Scientist: The target is a META domain-containing protein from a Flavobacteriales bacterium: MRLFLFVIIIILLSCKKNDESLYNEWNLISYIKGPGEVITNSGFRIKINFYQNENFTVKMNTNMCQGNFSAGVREFNVINLSCDTFCCDSNLSVEAINLIKDSVETYNINGKTLKLYGGNFTKLEFTIAEL

The starting binder is a nanobody, numbered sequentially along its chain: QVQLVESGGGSVQAGGSLRLSCAASGQISGIAFFGWFRQAPGKEREGVAALSADEGKVYYADSVKGRFTVSLDNAKNTVYLQMNSLKPEDTALYYCAARRPPPGSRRPSPSNIYWGQGTQVTVSA

In silico complex, binder last:
């Protein structure tokens, strides 16, 4: 009986971490735009923040986007997205954002990693943003 | 309101240099980026360069990289565009722009971009 209470307390004290929730800030690591064509994030920034009110933002090198999404247990869909047109974000950033907007259908979170999936081998991988 | 006034435009021969100035005034605290844009006749406006006001990092369009340099004089609230090795295709009306960031983590809002009136740059062969 005392051992069961300690185990329950330990489990309850192991609070769920923010990094296992979609409602976090995420940095893009890489994406796949076709078979054998992996793009590793180098020299451009995509930082996505998902809010509980189903709003999200994207911060690039110089531009920001904002929009709404829908998410279920594994389902993910961008409803709308509007971006600034300031200078001078990479074409790779624009490509990644278009994949998120137009192709992504599902998501998975494992630890500090968010993966977005879509048809035609679409995959984008993010890591949780640190302070 | 933010006012941006460009100056330093003119005519030069190919291979020449010009320095554009953009004097910022008004409610300029909190501007996150300054930018230079250009528009040639019959073309859409295109970005040339952007300067992060707080980090000092500059981003250039590929067509001007290595030839153009952006700098900021904080004391004068003035952004400069040094244009070297000018080509006829650099001929355009050059605009200064400034962008204020969205405040905090609030809901999406309209773009906070302020534009100058433009200064003409003409590069002859």
């Amino acid at each position: 009986m005392r051992l069961f209470l300690f185990v329950i307390i330990i489990i309850l004290l192991s609070c769920k971490k923010n990094d296992e929730s979609l409602y976090n800030e995420w940095n893009l690591i890489s994406y796949i735009k076709g078979p054998g064509e992996v793009i590793t994030n180098s020299g451009f920034r995509i930082k996505i923040n998902f809010y509980q009110n189903e709003n999200f933002t994207v911060k690039m090198n110089t531009n920001m986007c904002q929009g709404n999404f829908s998410a279920g247990v594994r389902e993910f869909n961008v409803i709308n997205l509007s971006c600034d047109t300031f200078c001078c974000d990479s074409n790779l950033s624009v490509e990644a954002i278009n994949l998120i907007k137009d192709s992504v259908e599902t998501y998975n979170i494992n630890g500090k990693t968010l993966k977005l999936y879509g048809g035609n081998f679409t995959k984008l991988e993010f890591t949780i943003a640190e302070l | 309101q933010v006012q941006l006034v460009e100056s330093g435009g003119g005519s030069v021969q190919a291979g020449g240099s010009l320095r554009l100035s953009c004097a910022a005034s008004g409610q300029i605290s909190g501007i996150a980026f300054f930018g230079w844009f250009r528009q040639a006749p019959g073309k859409e406006r295109e970005g040339v360069a952007a300067l992060s006001a707080d980090e000092g990092k500059v981003y250039y369009a590929d067509s001007v990289k290595g030839r153009f340099t952006v700098s900021l004089d904080n004391a004068k609230n003035t952004v400069y565009l040094q244009m070297n090795s000018l080509k006829p295709e650099d001929t355009a009306l050059y605009y200064c722009a400034a962008r204020r960031p969205p405040p905090g983590s609030r809901r999406p809002s309209p773009s906070n971009i302020y534009w100058g009136q433009g200064t003409q740059v003409t590069v002859s062969a």

Where does it sit?

Colleague: On a patch of strands and loops. Binder Phe33, Phe37, Ala50, Ala97 and Ile113 surround target Phe86, while binder Arg99 forms a salt bridge with target Asp84. All structures and outcomes here are computed, not measured.

Scientist: How do the binder substitutions phenylalanine 33 to leucine, proline 101 to arginine and serine 109 to leucine affect the bound state?

Colleague: It is predicted to be stabilised, making this variant the current lead. The contacts don't explain why: binder Leu33 still meets target Thr62 and Phe86, binder Arg101 has no stable partner, and contacts with target Gln66 disappear.

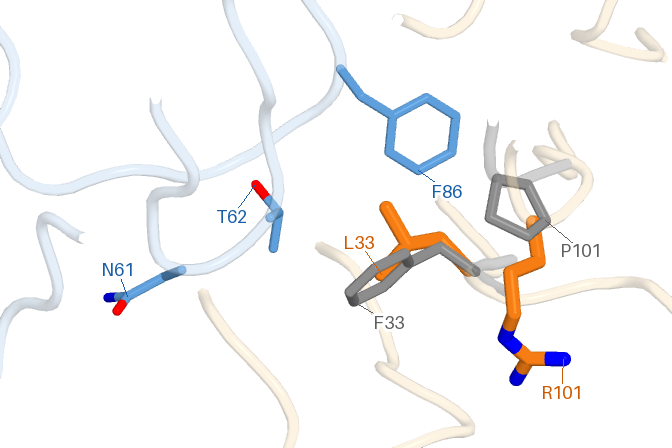
Phenylalanine 33 to leucine and proline 101 to arginine, with old side chains gray, new ones orange, and target Asn61, Thr62 and Phe86 blue. Throughout, dashed lines are the polar contacts of just the one model drawn; the text goes by what most predictions agree on, which may be fewer bonds.

Scientist: Does binding rise after arginine 99 to asparagine and serine 111 to glycine?

Colleague: Yes, predicted binding rises, and both carry forward. Binder Asn99 and the Gly111 backbone hydrogen-bond to target Asp84, while binder Arg101 now reaches target Thr62 and Met64. Shortening residue 99 may make room for that arginine.

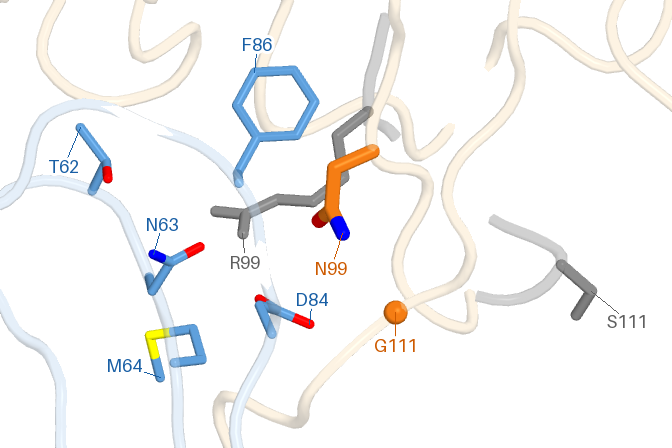
Arginine 99 to asparagine and serine 111 to glycine, with target Thr62, Met64 and Asp84.

Scientist: Tell me plainly whether glycine 35 to alanine with proline 110 to glycine helps or harms.

Colleague: It harms predicted binding greatly. The binder loses its proline's packing against target Cys65 and Gln66, and glycine probably loosens the CDR3 loop. Binder Ala35 also takes over from Ala50 against target Phe86.

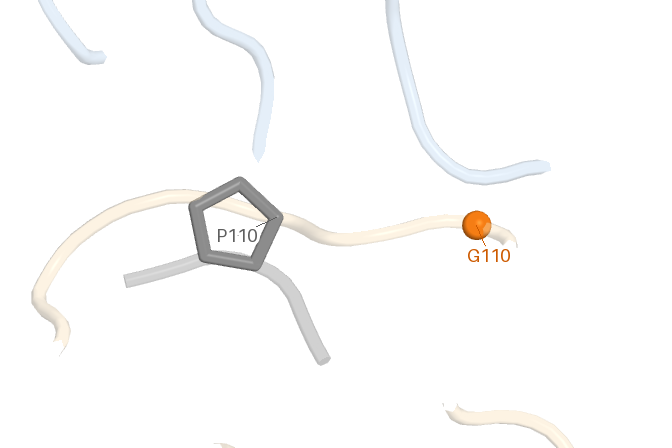
Proline 110 to glycine, with the old binder laid onto the new pose.

Scientist: Should proline 108 to serine, proline 110 to leucine and isoleucine 113 to leucine bind worse than the current lead?

Colleague: Yes, far worse, by prediction. The original residues cover target Met64, Cys65, Gln66, Thr85 and Phe86. The variant cannot be placed reliably, so its contacts are unknown.

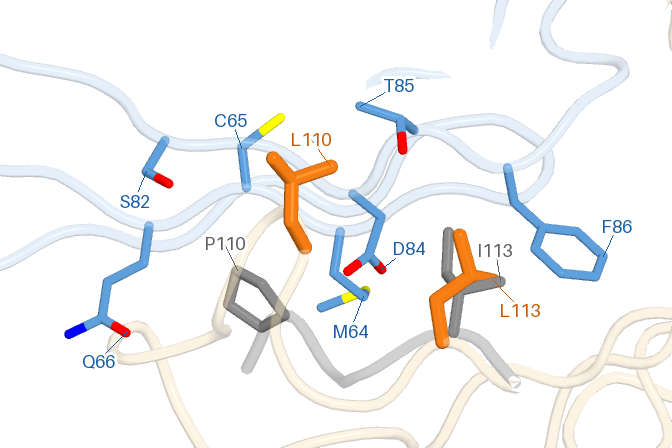
Proline 110 to leucine and isoleucine 113 to leucine, overlaid on the earlier pose beside target Gln66 and Phe86.

Scientist: How would you characterise serine 52 to threonine with isoleucine 113 to proline?

Colleague: The modelled complex is destabilised. Binder Pro113 keeps target Phe86 but loses Thr85, perhaps lacking isoleucine's reach, and hydrogen bonds to target Asp84 and Thr62 go. Binder Thr52 only grazes the surface.

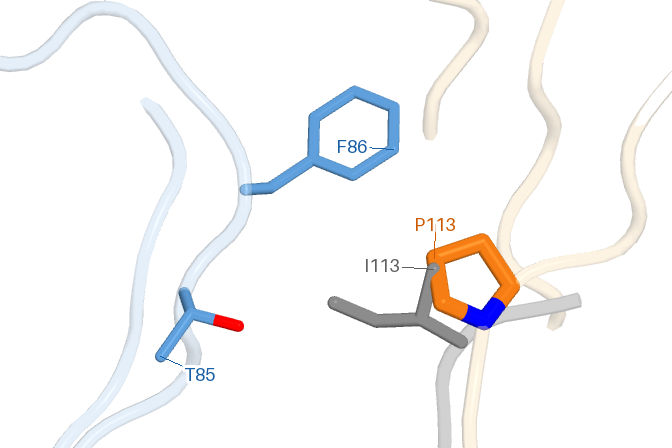
Isoleucine 113 to proline, with target Thr85 and Phe86.

Scientist: Does binding rise with leucine 33 to phenylalanine, asparagine 99 to arginine and arginine 107 to glutamine?

Colleague: No, it is predicted to fall. The pose shifts, and binder Arg99 bonds to target Thr62 while binder Arg101 lets go, suggesting the arginines compete. Binder residue 107 also leaves target Tyr51.

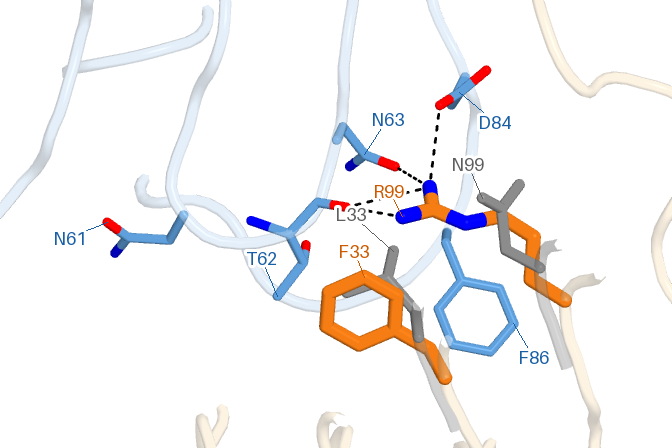
Asparagine 99 to arginine and leucine 33 to phenylalanine, with target Thr62, Asp84 and Phe86.

Scientist: Does glutamate 55 to tryptophan with tyrosine 59 to histidine help or harm?

Colleague: It harms predicted binding severely. Binder His59 keeps the tyrosine's contacts, but uncharged Trp55 cannot replace the salt bridges to target Arg45 and Lys59, the likelier cost.

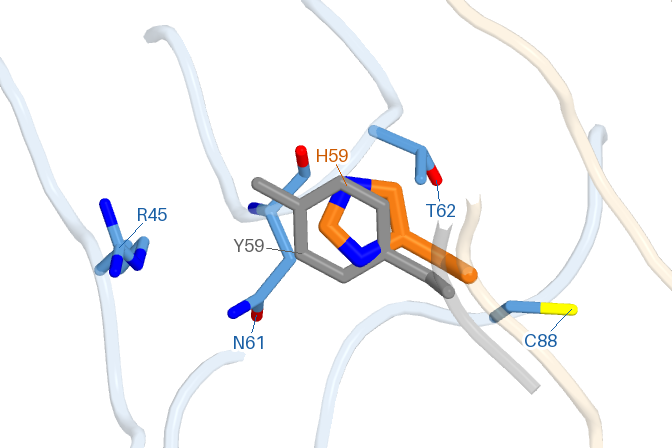
Tyrosine 59 to histidine, with target Arg45, Asn61 and Thr62.

Scientist: Should we expect weaker binding from arginine 101 to tyrosine with arginine 107 to tyrosine?

Colleague: Yes, weaker binding is expected. Binder Tyr101 still rests on target Met64 but loses the Thr62 hydrogen bond and Asp84 salt bridge. Binder residue 107 moves from target Tyr51 to Gln66.

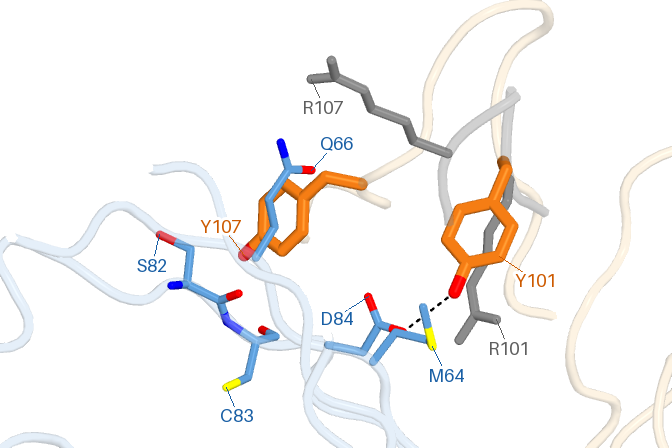
Arginines 101 and 107 to tyrosine, with the old binder overlaid on the new pose beside target Met64, Gln66 and Asp84.

Scientist: What does arginine 107 to tyrosine alone do to the bound state?

Colleague: It is predicted to stabilise it, and this becomes the current lead. Where arginine meets only target Tyr51, the broad ring also covers Asn55, Thr57 and Gln66, with a hydrogen bond to Asn55. That implicates binder Tyr101 in the previous setback.

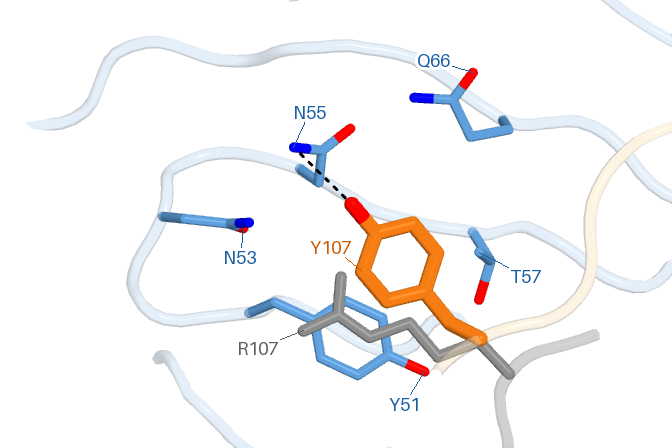
Arginine 107 to tyrosine, with target Tyr51, Asn55, Thr57 and Gln66.

Scientist: Does binding rise after alanine 32 to glutamate, asparagine 99 to arginine and proline 110 to leucine?

Colleague: No, computed binding falls. Binder Arg99 again appears to displace its neighbour Arg101 from target Thr62. Binder Leu110 retains only target Ser82 from proline's wide footprint, and binder Glu32 adds little contact.

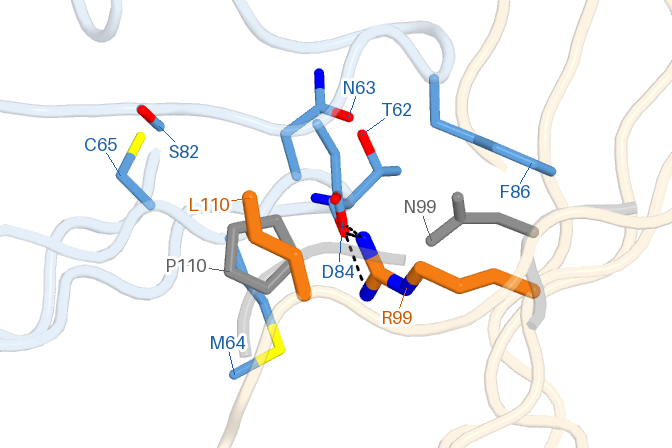
Proline 110 to leucine and asparagine 99 to arginine, with target Thr62, Ser82 and Asp84.

Scientist: Plainly, does alanine 98 to valine help or harm?

Colleague: Neither, really: predicted binding is about the same, so the current lead stays. Either side chain only brushes target Phe86.

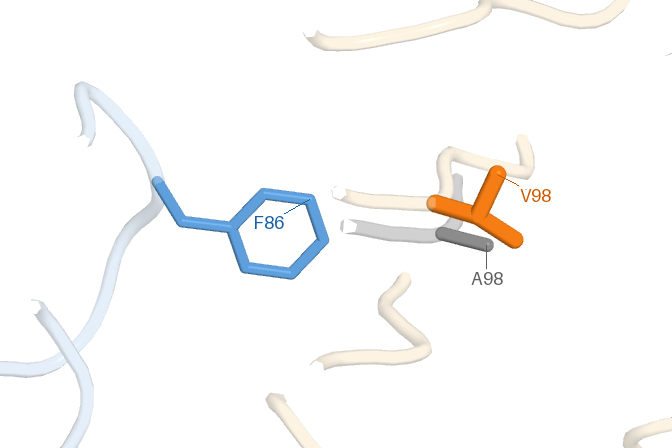
Alanine 98 to valine, with target Phe86.

Scientist: Should glutamate 55 to aspartate with proline 110 to phenylalanine bind worse?

Colleague: Yes, much worse in the prediction. Binder Phe110 keeps most of proline's contacts, but Asp55 loses both salt bridges to target Arg45 and Lys59. With the charge unchanged, aspartate may simply be too short, though the bulky phenylalanine could share the blame.

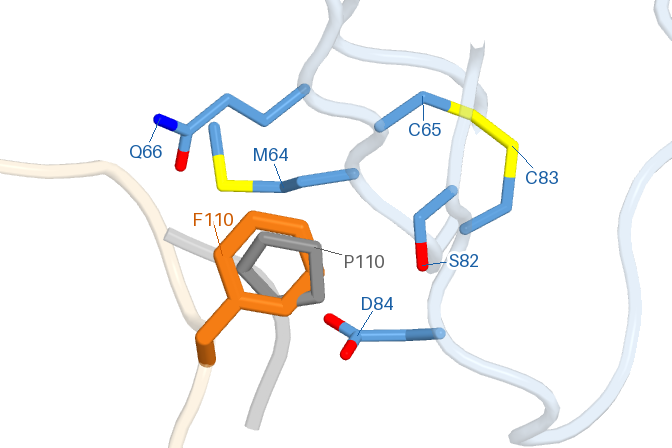
Proline 110 to phenylalanine, with target Cys65, Gln66, Cys83 and Asp84.

Scientist: How does the complex respond to alanine 97 to glycine with arginine 101 to leucine?

Colleague: It is predicted to be strongly destabilised, with no trustworthy placement. Glycine removes the methyl group facing target Phe86, and leucine cannot supply arginine's polar bonds to target Thr62 and Asp84. Either loss could matter.

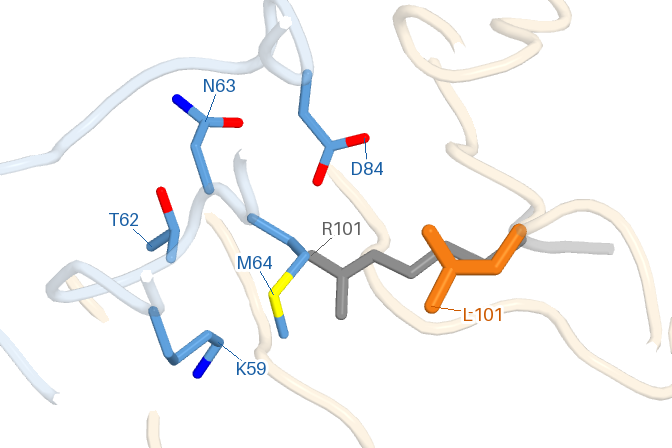
Arginine 101 to leucine, overlaid on the earlier pose beside target Thr62, Met64 and Asp84.

Scientist: Does binding rise with leucine 33 to glutamine, alanine 50 to valine and arginine 101 to asparagine?

Colleague: No, predicted binding falls steeply, and the pose is uncertain. Added polarity and bulk may disturb the hydrophobic pocket around target Phe86, while binder Asn101 lacks arginine's charge and length.

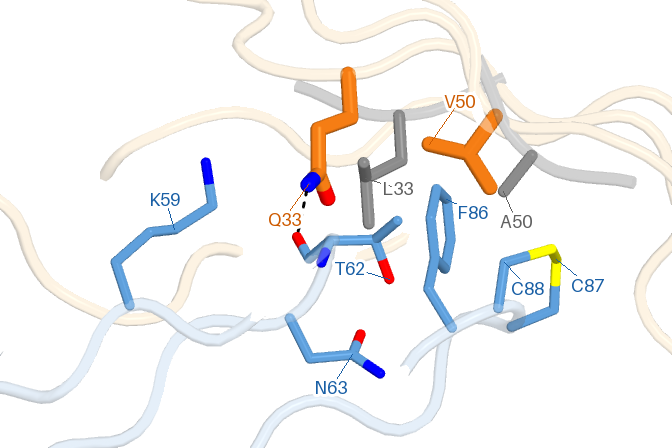
Alanine 50 to valine and leucine 33 to glutamine, with target Thr62, Phe86 and Cys88.

Scientist: Do alanine 98 to tryptophan, tyrosine 107 to phenylalanine and leucine 109 to serine help or harm?

Colleague: They harm modelled binding greatly. Lacking a hydroxyl, binder Phe107 leaves target Tyr51, Asn55 and Thr57 for Met64 and Cys65. Binder Trp98 and Ser109 find no lasting partners. The hydroxyl may anchor the ring, but its effect isn't isolated.

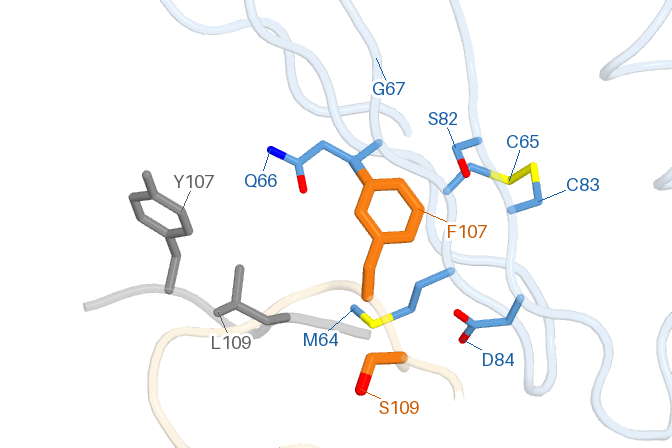
Tyrosine 107 to phenylalanine and leucine 109 to serine, with the old binder overlaid on the new pose beside target Met64, Cys65 and Gln66.

Scientist: Should alanine 98 to valine with proline 103 to serine bind worse?

Colleague: No, it is predicted to bind better, and becomes the current lead. Valine alone is neutral, which points to binder Ser103, possibly together with Val98. The serine makes no consistent target contact, so the effect may be indirect, perhaps helping binder Asn99 settle against target Asp84.

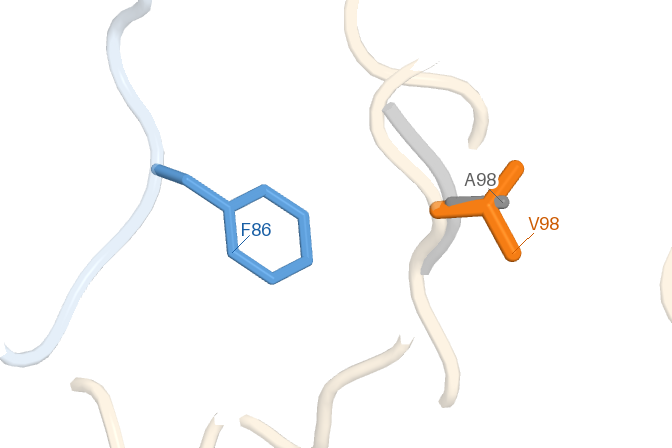
Alanine 98 to valine, beside target Phe86.

Scientist: What is the impact of glycine 35 to isoleucine with asparagine 99 to lysine?

Colleague: The modelled complex is greatly destabilised, although binder Lys99 forms a salt bridge with target Asp84. Binder Ile35 presses on target Phe86 while binder Phe37 and Ala50 lose contacts, suggesting a crowded pocket.

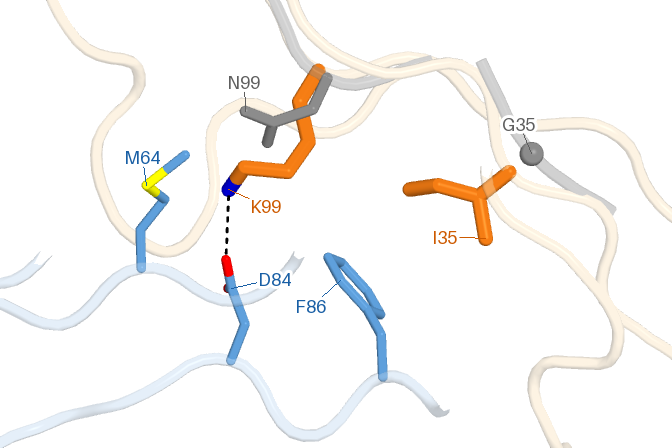
Asparagine 99 to lysine and glycine 35 to isoleucine, with the old binder overlaid on the new pose beside target Asp84 and Phe86.

Scientist: Does binding rise after asparagine 99 to tyrosine, arginine 101 to asparagine and isoleucine 113 to leucine?

Colleague: No, predicted binding drops sharply, and no dependable pose emerges. Replacing both side chains that bond to target Asp84 is a plausible cause.

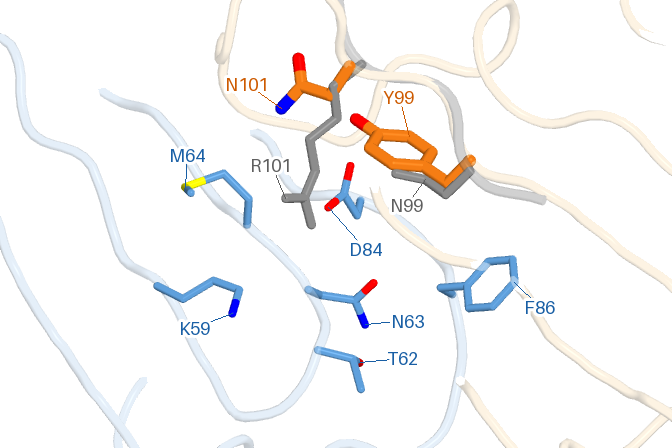
Arginine 101 to asparagine and asparagine 99 to tyrosine, overlaid on the earlier pose beside target Thr62, Asp84 and Phe86.

Scientist: Which design comes out best?

Colleague: The one carrying Leu33, Val98, Asn99, Arg101, Ser103, Tyr107, Leu109 and Gly111, predicted to bind far better than the start: QVQLVESGGGSVQAGGSLRLSCAASGQISGIALFGWFRQAPGKEREGVAALSADEGKVYYADSVKGRFTVSLDNAKNTVYLQMNSLKPEDTALYYCAVNRRPSGSRYPLPGNIYWGQGTQVTVSA

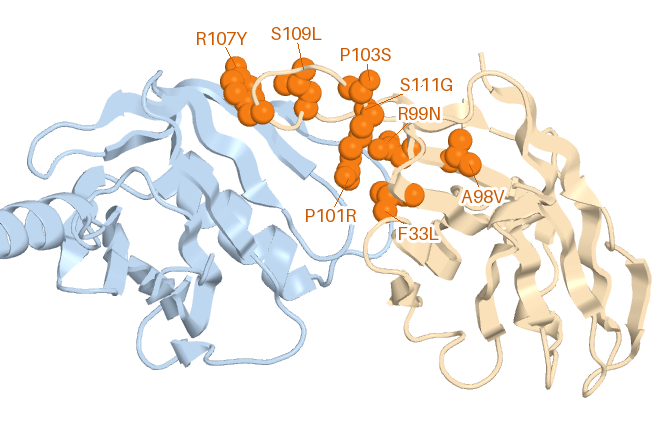
The final complex, target pale blue and binder pale orange, with substituted side chains as orange spheres.

Scientist: So what does this target want?

Colleague: The predictions favour a hydrophobic pocket for target Phe86, lined by binder Leu33, Phe37, Ala50, Ala97 and Ile113, with Gly35 leaving room. They favour surrounding target Asp84 with the binder's short, polar Asn99, long, positive Arg101 and Gly111 backbone. Binder Glu55 supplies an acid long enough for target Arg45 and Lys59, binder Tyr107 lays a hydrogen-bonding ring across the strands, and binder Pro110 packs compactly near target Gln66.

They disfavour side chains at binder position 35, long positive residues at 99 alongside Arg101, and replacing Glu55, Arg101, Pro110 or Ile113, though most of those warnings rest on combined substitutions.